Scientist: The target is acireductone dioxygenase from Trichormus variabilis: MATLLLEDGTIESNLDEIARELAPLGVYIKHYDPGTSILFPHLLIQDALTDKEKCHIVDLHNSVFEFIQQENGYLWCDLLNVHPGSPNLQTLIATYAKYHTHTAPEALYVLAGEMIFGFVKPDGSQVQLLVQSQDYLHIPSGVEHWCSLTASLSFKAVRYFTAADGWVPNYTGTQLNDSLNK

The starting nanobody is: QVQLQESGGGLVQAGGSLRLSCTTSGFYPYSYALSWFRQAPGEEREFVGLILTRYNGTRYADSVKGRFTISRDNAKNTFYLQMNSLKTEDTAVYYCARRDPNEGVLDEESYDPWGQGTQVTVSS

Modelled complex:
């Protein structure tokens, strides 16, 4: 279940309150159980996945994709699978762990593990959102954010795209707040 | 091991049409993009267009939009570049390459493998 860390150190774990805090950005979070976790338990804990296994997981989550398609016109999806042995792990972290925007909306549904997303609220304060299994996150086009792994270095999510070339980061130069990076 | 091989290049008159093929082996169609690039003599390699290997997404460079179409035939493990209304500036070696959009930095280094290339020559 998602948790939100506010700049003053407050931790919010009530999903309705988290959604209210993020609403001014147009960012929203939902919890959605498609009832599929028992159909692929080995693949949830497996580090390396073949392309066939990735397709199987994505196809099992067609109900999530169909739901998102109705709301946002998503064209395609993939499976992001990060684990301690992932190739290019350091490059991936460096690419996304700085504040950036992109012209396509960012949407993902978490299958396993966790990731931190940082945002700047309208008052200038910075917040961190931890997303976990069965959390759905939507970040509108042009909304400034960053993301990074926790010490677990583990994250499996279906990502949803509106453009064939995916997401391309445009770095904003906003500095991460030191109090949130500790 | 994934391999890509282009074919179908040749000589064609301006205004004519040509279809290139990119035959794949060892390739399971997941959320990869298959892209076409071209390189004219003395020029940098330039993006032509892409197709998603599992979904119905395409994107084209502005210079070819409306004239070129990318398609696939999964039964034959083949991707096509249909080139219509050809111009002399379309003369180049054409390459196909695979990109995984969720792997690392999205640049030329994220394309692997590349085909060997096929020459297209458009005469006036």
């Amino acid at each position: 279940m998602a948790t939100l860390l506010l700049e003053d150190g407050t931790i919010e774990s009530n999903l309705d309150e988290i959604a209210r805090e993020l609403a001014p950005l147009g960012v929203y979070i939902k919890h959605y159980d498609p009832g599929t976790s028992i159909l692929f338990p080995h693949l949830l804990i497996q580090d390396a996945l073949t392309d066939k296994e990735k397709c199987h997981i994505v196809d099992l989550h067609n109900s999530v994709f169909e739901f998102i398609q109705q709301e946002n016109g998503y064209l395609w999806c993939d499976l992001l699978n990060v684990h301690p042995g992932s190739p290019n792990l350091q490059t991936l972290i460096a690419t996304y762990a700085k504040y950036h925007t992109h012209t396509a909306p960012e949407a993902l549904y978490v299958l396993a593990g966790e990731m931190i997303f940082g945002f700047v609220k309208p008052d200038g304060s910075q917040v961190q959102l931890l997303v976990q299994s069965q959390d759905y996150l939507h970040i509108p086009s042009g909304v400034e954010h960053w993301c990074s792994l926790t010490a677990s270095l583990s994250f499996k999510a279906v990502r949803y795209f509106t453009a064939a070339d995916g997401w391309v980061p445009n770095y904003t130069g906003t500095q991460l707040n030191d109090s949130l990076n500790k | 091991q994934v391999q890509l091989q282009e074919s179908g290049g040749g000589l064609v008159q301006a205004g004519g049409s040509l279809r290139l093929s990119c035959t794949t082996s060892g390739f399971y169609p997941y959320s990869y993009a298959l892209s076409w690039f071209r390189q004219a003599p003395g020029e940098e390699r330039e993006f032509v267009g892409l197709i998603l290997t599992r979904y119905n997404g395409t994107r084209y460079a502005d210079s070819v939009k409306g004239r070129f179409t990318i398609s696939r035939d999964n039964a034959k493990n083949t991707f096509y570049l249909q080139m219509n209304s050809l111009k002399t500036e379309d003369t180049a070696v054409y390459y196909c390459a695979r990109r995984d959009p969720n792997e690392g930095v999205l640049d030329e280094e994220s394309y692997d493998p590349w085909g060997q290339g096929t020459q297209v020559t458009v005469s006036s």

Colleague: All the structures and changes in binding we discuss are predictions, not measurements.

Scientist: What happens with Tyr28→Gln and Gly57→Phe in the binder?

Colleague: The mutant ranks far worse than the start, our baseline. Tyr28, in CDR1, originally rests against the target's Asp51, Lys52 and Cys55, while Gly57, in CDR2, grazes its Leu75 and Ala164. The mutant has no reliable placement, and the effects of the two substitutions can't be separated.

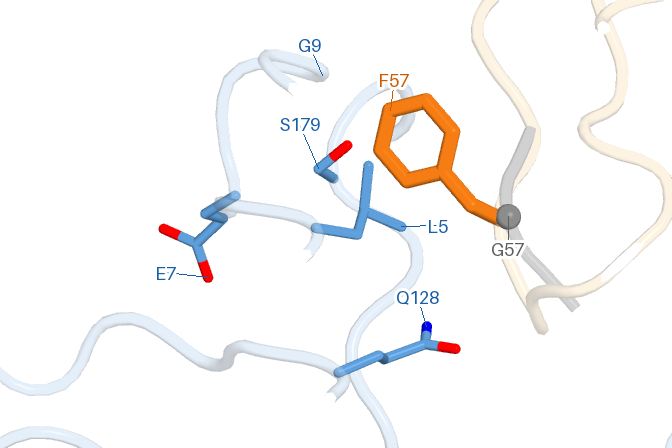
Gly57→Phe (old side chain gray, new orange) with target Leu5, Glu7, Gly9, Gln128 and Ser179 (blue), the old binder overlaid on the new pose. Only one of the repeated predictions is pictured each time, with dashes for its possible hydrogen bonds; a bond that most other predictions lack is treated as absent in the text.

Scientist: And Ser31→Arg, in CDR1?

Colleague: That also ranks far worse. Serine fits against the target's Trp76 and Asp78 and hydrogen-bonds to its Cys77 backbone. With arginine, no dependable pose emerges. It is probably too large for this spot, despite the acidic neighbor.

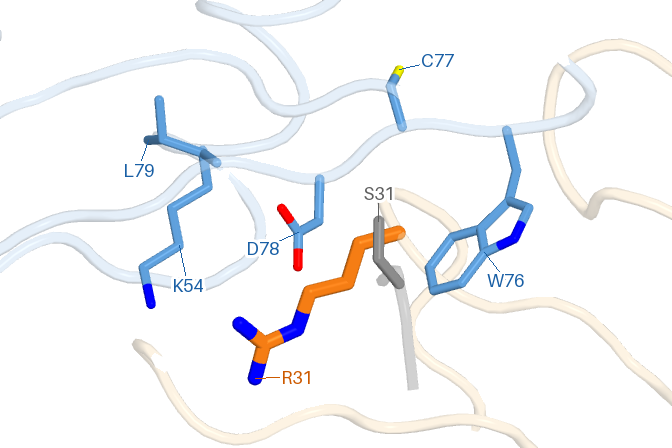
Ser31→Arg with target Lys54, Trp76, Cys77, Asp78 and Leu79.

Scientist: What about Pro101→Ala with Gly104→Pro, in CDR3?

Colleague: The pair ranks better and becomes the baseline. Alanine keeps proline's contact with target Trp76, and position 104, formerly without a stable partner, brushes the target's Asp165 and Val168. The binder's Asn102 gains a hydrogen bond to target Asp78, and its Val105 meets target Asp165. Moving the proline may reshape the loop, but neither substitution can take the credit alone.

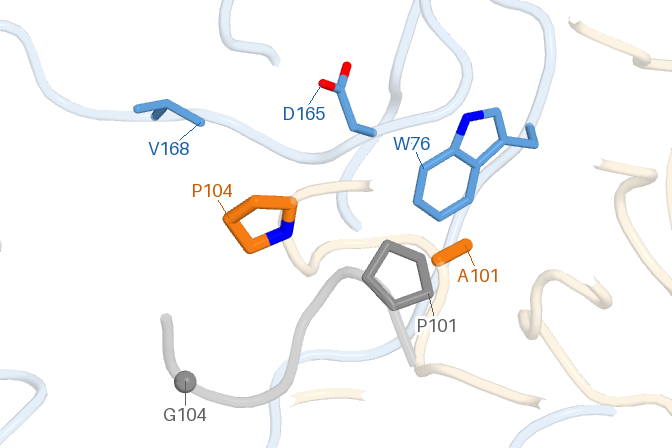
Pro101→Ala and Gly104→Pro with target Trp76, Asp165 and Val168, the old binder overlaid on the new pose.

Scientist: How do Tyr28→Asp and Leu50→Glu fare together?

Colleague: They rank far worse. In the baseline, Tyr28 covers the target's helix around Asp51, and Leu50, in CDR2, touches target Ala164. The mutant can't be placed with confidence. Added negative charge plausibly suits this aspartate-rich surface poorly.

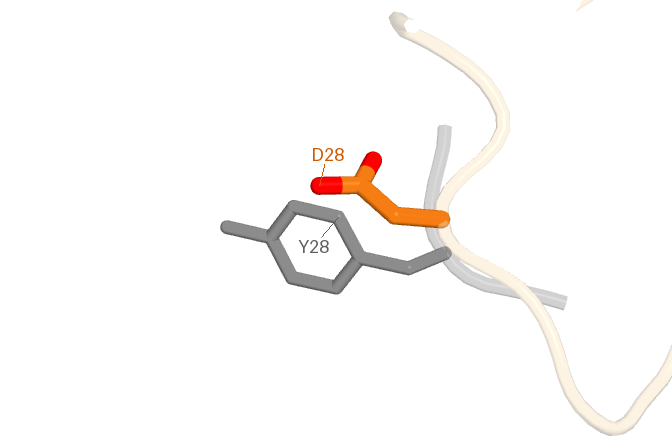
Tyr28→Asp, the old binder overlaid on the new pose, with no target residue close enough to draw.

Scientist: What does Gly57→Val do?

Colleague: It ranks slightly better and is carried forward. Glycine has no consistent contact in this baseline, whereas valine reaches the target's Leu75 and Ala164, apparently filling a small hydrophobic gap.

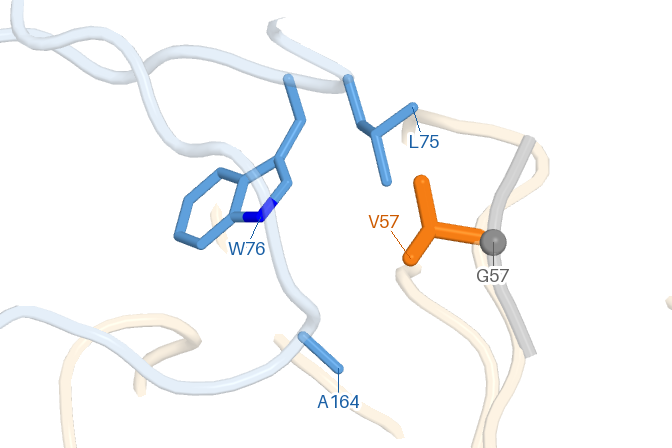
Gly57→Val with target Leu75, Trp76 and Ala164.

Scientist: Suppose we combine Pro29→Lys in CDR1 with Asn102→Met in CDR3?

Colleague: That mutant ranks far worse. Position 29 loses its light touch on target Cys55, and position 102 trades its hydrogen bond to target Asp78 for packing against the target's Lys54 and Asn81. The binder sits in a different pose, and either substitution could be responsible.

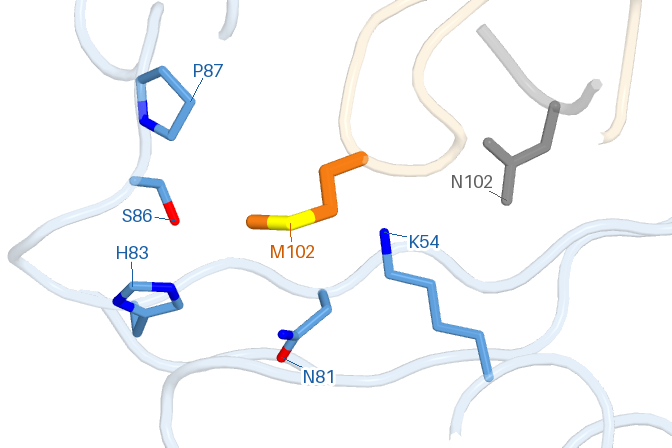
Asn102→Met with target Lys54, Asn81, His83, Ser86 and Pro87, the old binder overlaid on the new pose.

Scientist: How about Tyr28→Thr?

Colleague: Threonine ranks worse. It still touches the target's Asp51, but not its Lys52 or Cys55, suggesting that the broad ring is needed to span the helix. Binder Tyr30 also loses contact with target Asp78, and binder Asp100 comes near that same negative charge.

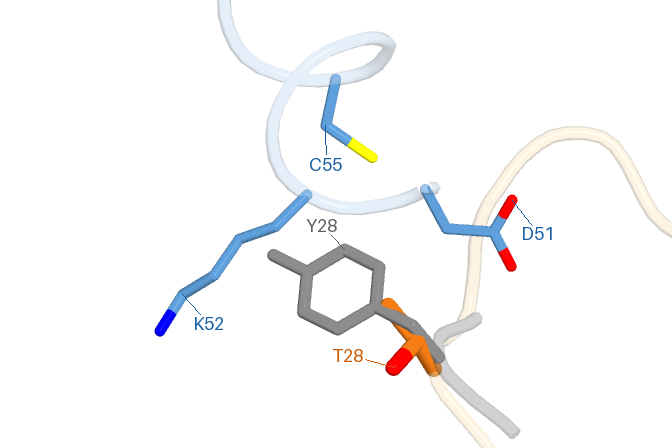
Tyr28→Thr with target Asp51, Lys52 and Cys55.

Scientist: And Tyr28→Asp on its own?

Colleague: It ranks far worse even with the binder's Leu50 intact, and gives no trustworthy pose. Aspartate lacks the ring, as threonine does, and may additionally be repelled by target Asp51.

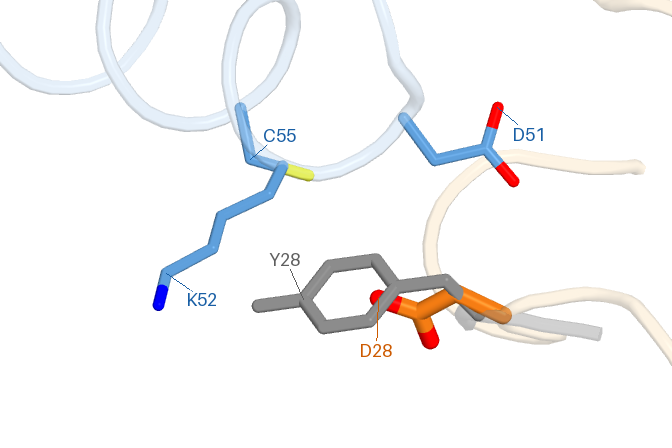
Tyr28→Asp with target Asp51, Lys52 and Cys55.

Scientist: What comes of Tyr55→Gly, in CDR2?

Colleague: The design ranks worse. Tyrosine lies against target Trp76 and hydrogen-bonds to the target's Cys77 backbone, and glycine does neither. The loss seems to spread: the binder's Tyr32 and Val57 stop packing against target Asp51 and Ala164, respectively, and its Arg59 loses a salt bridge to target Asp165.

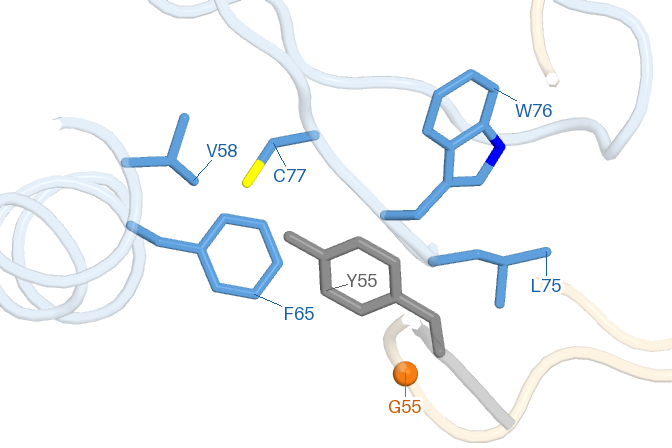
Tyr55→Gly with target Val58, Phe65, Leu75, Trp76 and Cys77.

Scientist: Where does Ala101→Asn land?

Colleague: It ranks worse than the baseline. Asparagine keeps the contact with target Trp76 and adds a hydrogen bond from its own backbone to target Arg159. Other hydrogen bonds appear too, though binder Tyr32 loses its packing against target Asp51. These contacts don't readily explain the drop.

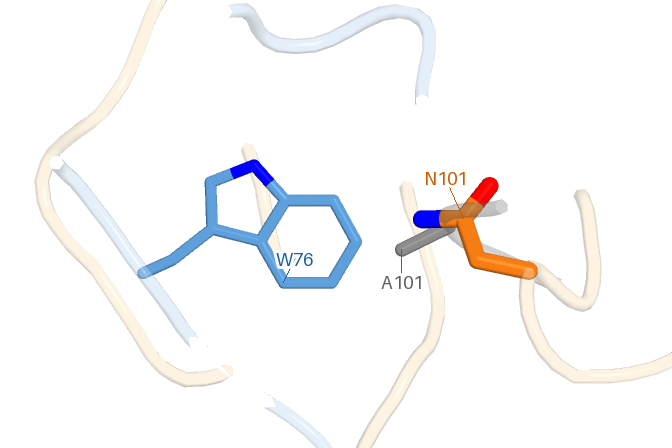
Ala101→Asn with target Trp76.

Scientist: What about Leu52→Gln, in CDR2?

Colleague: Glutamine ranks worse. Both residues touch target Trp76, and glutamine adds a hydrogen bond to the target's Ala164 backbone. Among other shifts, however, binder Tyr55 loses its hydrogen bond to target Cys77. Taking an amide out of water to sit beside tryptophan may cost more than the new bond returns.

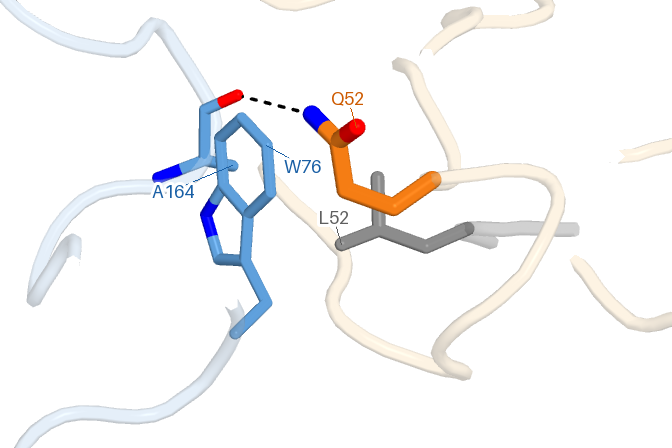
Leu52→Gln with target Trp76 and Ala164.

Scientist: And Val57→Phe?

Colleague: This one ranks slightly worse. The ring meets the same target residues as valine, Leu75 and Ala164. CDR3 gains hydrogen bonds, but binder Arg59 loses its salt bridge to target Asp165, and binder Tyr30 leaves target Asp78. The extra bulk may nudge the interface without reaching any new partner itself.

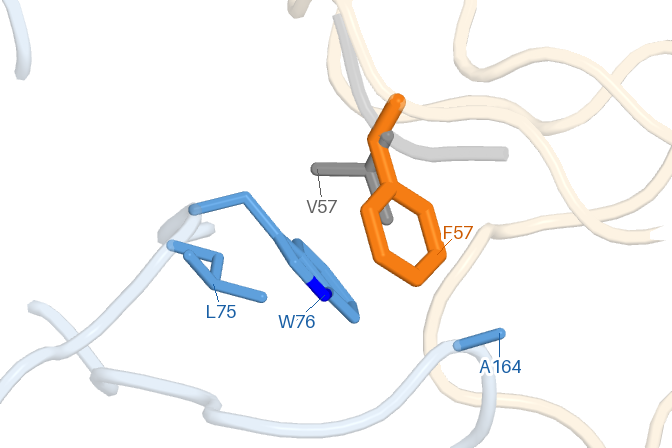
Val57→Phe with target Leu75, Trp76 and Ala164.

Scientist: How does Asn102→Gly compare?

Colleague: It ranks better, giving a new baseline. Asparagine's hydrogen bond to target Asp78 gives way to one from the glycine backbone to target Arg159, and binder Arg59 gains contact with target Ala164. Glycine's flexibility may let the loop settle more comfortably.

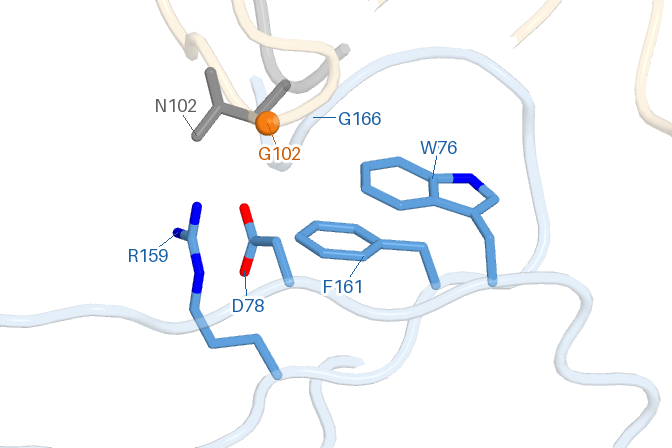
Asn102→Gly with target Trp76, Asp78, Arg159, Phe161 and Gly166.

Scientist: What does Tyr55→Gly do on this baseline?

Colleague: Here it ranks far worse. Tyrosine's contacts with target Trp76 and Cys77 vanish again, and the binder's Ser31, Val57 and Arg59 come away from target Trp76, Leu75 and Ala164, respectively. In both backgrounds, the ring appears to support contacts beyond its own.

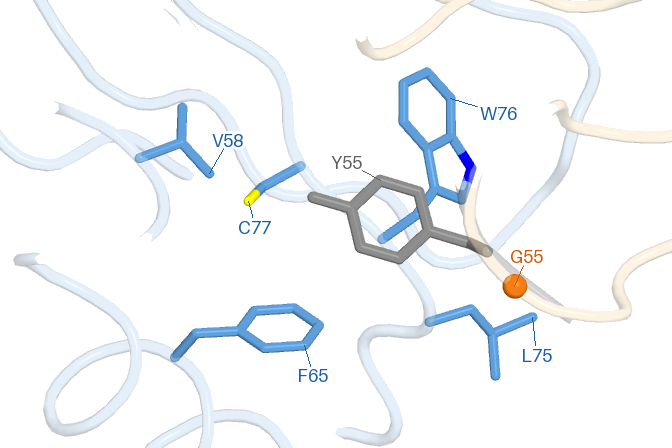
Tyr55→Gly with target Val58, Phe65, Leu75, Trp76 and Cys77.

Scientist: And Arg99→Asn, in CDR3?

Colleague: The mutant ranks far worse and has no convincing pose. Arginine only skims the target's Ala164 and Asp165, so direct contacts don't account for so large an effect. It may shape the loop or offset nearby negative charge.

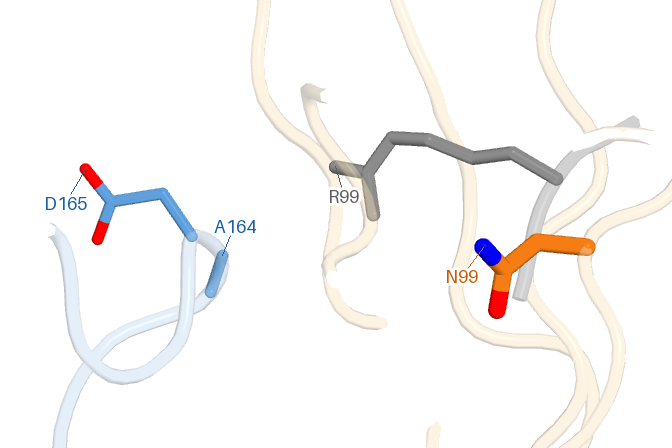
Arg99→Asn with target Ala164 and Asp165.

Scientist: What happens with Arg59→Lys, in CDR2?

Colleague: The two rank about the same, and the baseline keeps arginine. Lysine preserves both the packing against target Ala164 and Asp165 and the salt bridge to the latter, so either long, positive side chain seems to serve.

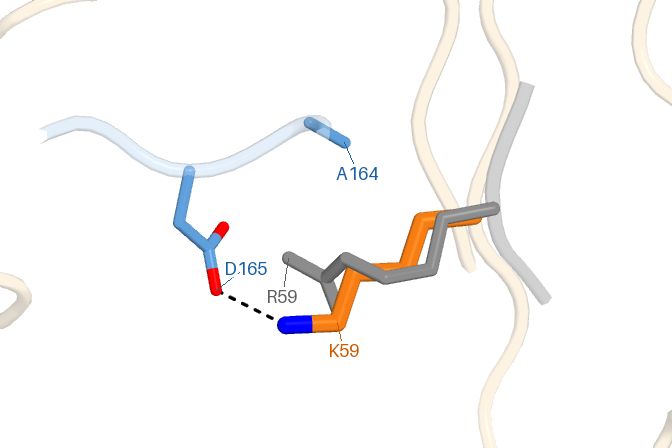
Arg59→Lys with target Ala164 and Asp165.

Scientist: Which design is best overall?

Colleague: The one carrying Gly57→Val, Pro101→Ala, Asn102→Gly and Gly104→Pro. It ranks far better than the start, with a confidently predicted interface. Its sequence is: QVQLQESGGGLVQAGGSLRLSCTTSGFYPYSYALSWFRQAPGEEREFVGLILTRYNVTRYADSVKGRFTISRDNAKNTFYLQMNSLKTEDTAVYYCARRDAGEPVLDEESYDPWGQGTQVTVSS

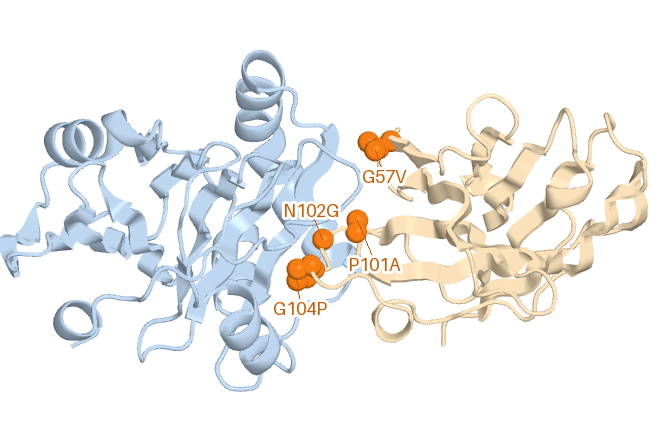
The final complex, target pale blue and binder pale orange, with side chains that differ from the start as orange spheres.

Scientist: So what does this target want from a binder?

Colleague: The predictions favor two aromatic anchors on the binder: Tyr28 across the target's helix at Asp51, Lys52 and Cys55, and Tyr55 on its strand at Trp76 and Cys77. Along that strand, they favor the binder's small Ser31, nonpolar Leu52 and modestly sized Val57. The binder's Tyr30, Tyr32 and Arg54 also contact the helix, though no mutant tests them.

Binder position 59 can offer either arginine or lysine to target Asp165. In CDR3, the preferred combination keeps Arg99 and has small residues at 101 and 102, with Pro104 resting against the target's Thr95 and Tyr96.

For predicted binding, avoid removing either anchor ring or putting acid at binder position 28, arginine at 31, or an amide at 52, 99 or 101. Extra hydrogen bonds alone are a poor guide, since several mutants gain them and still rank worse.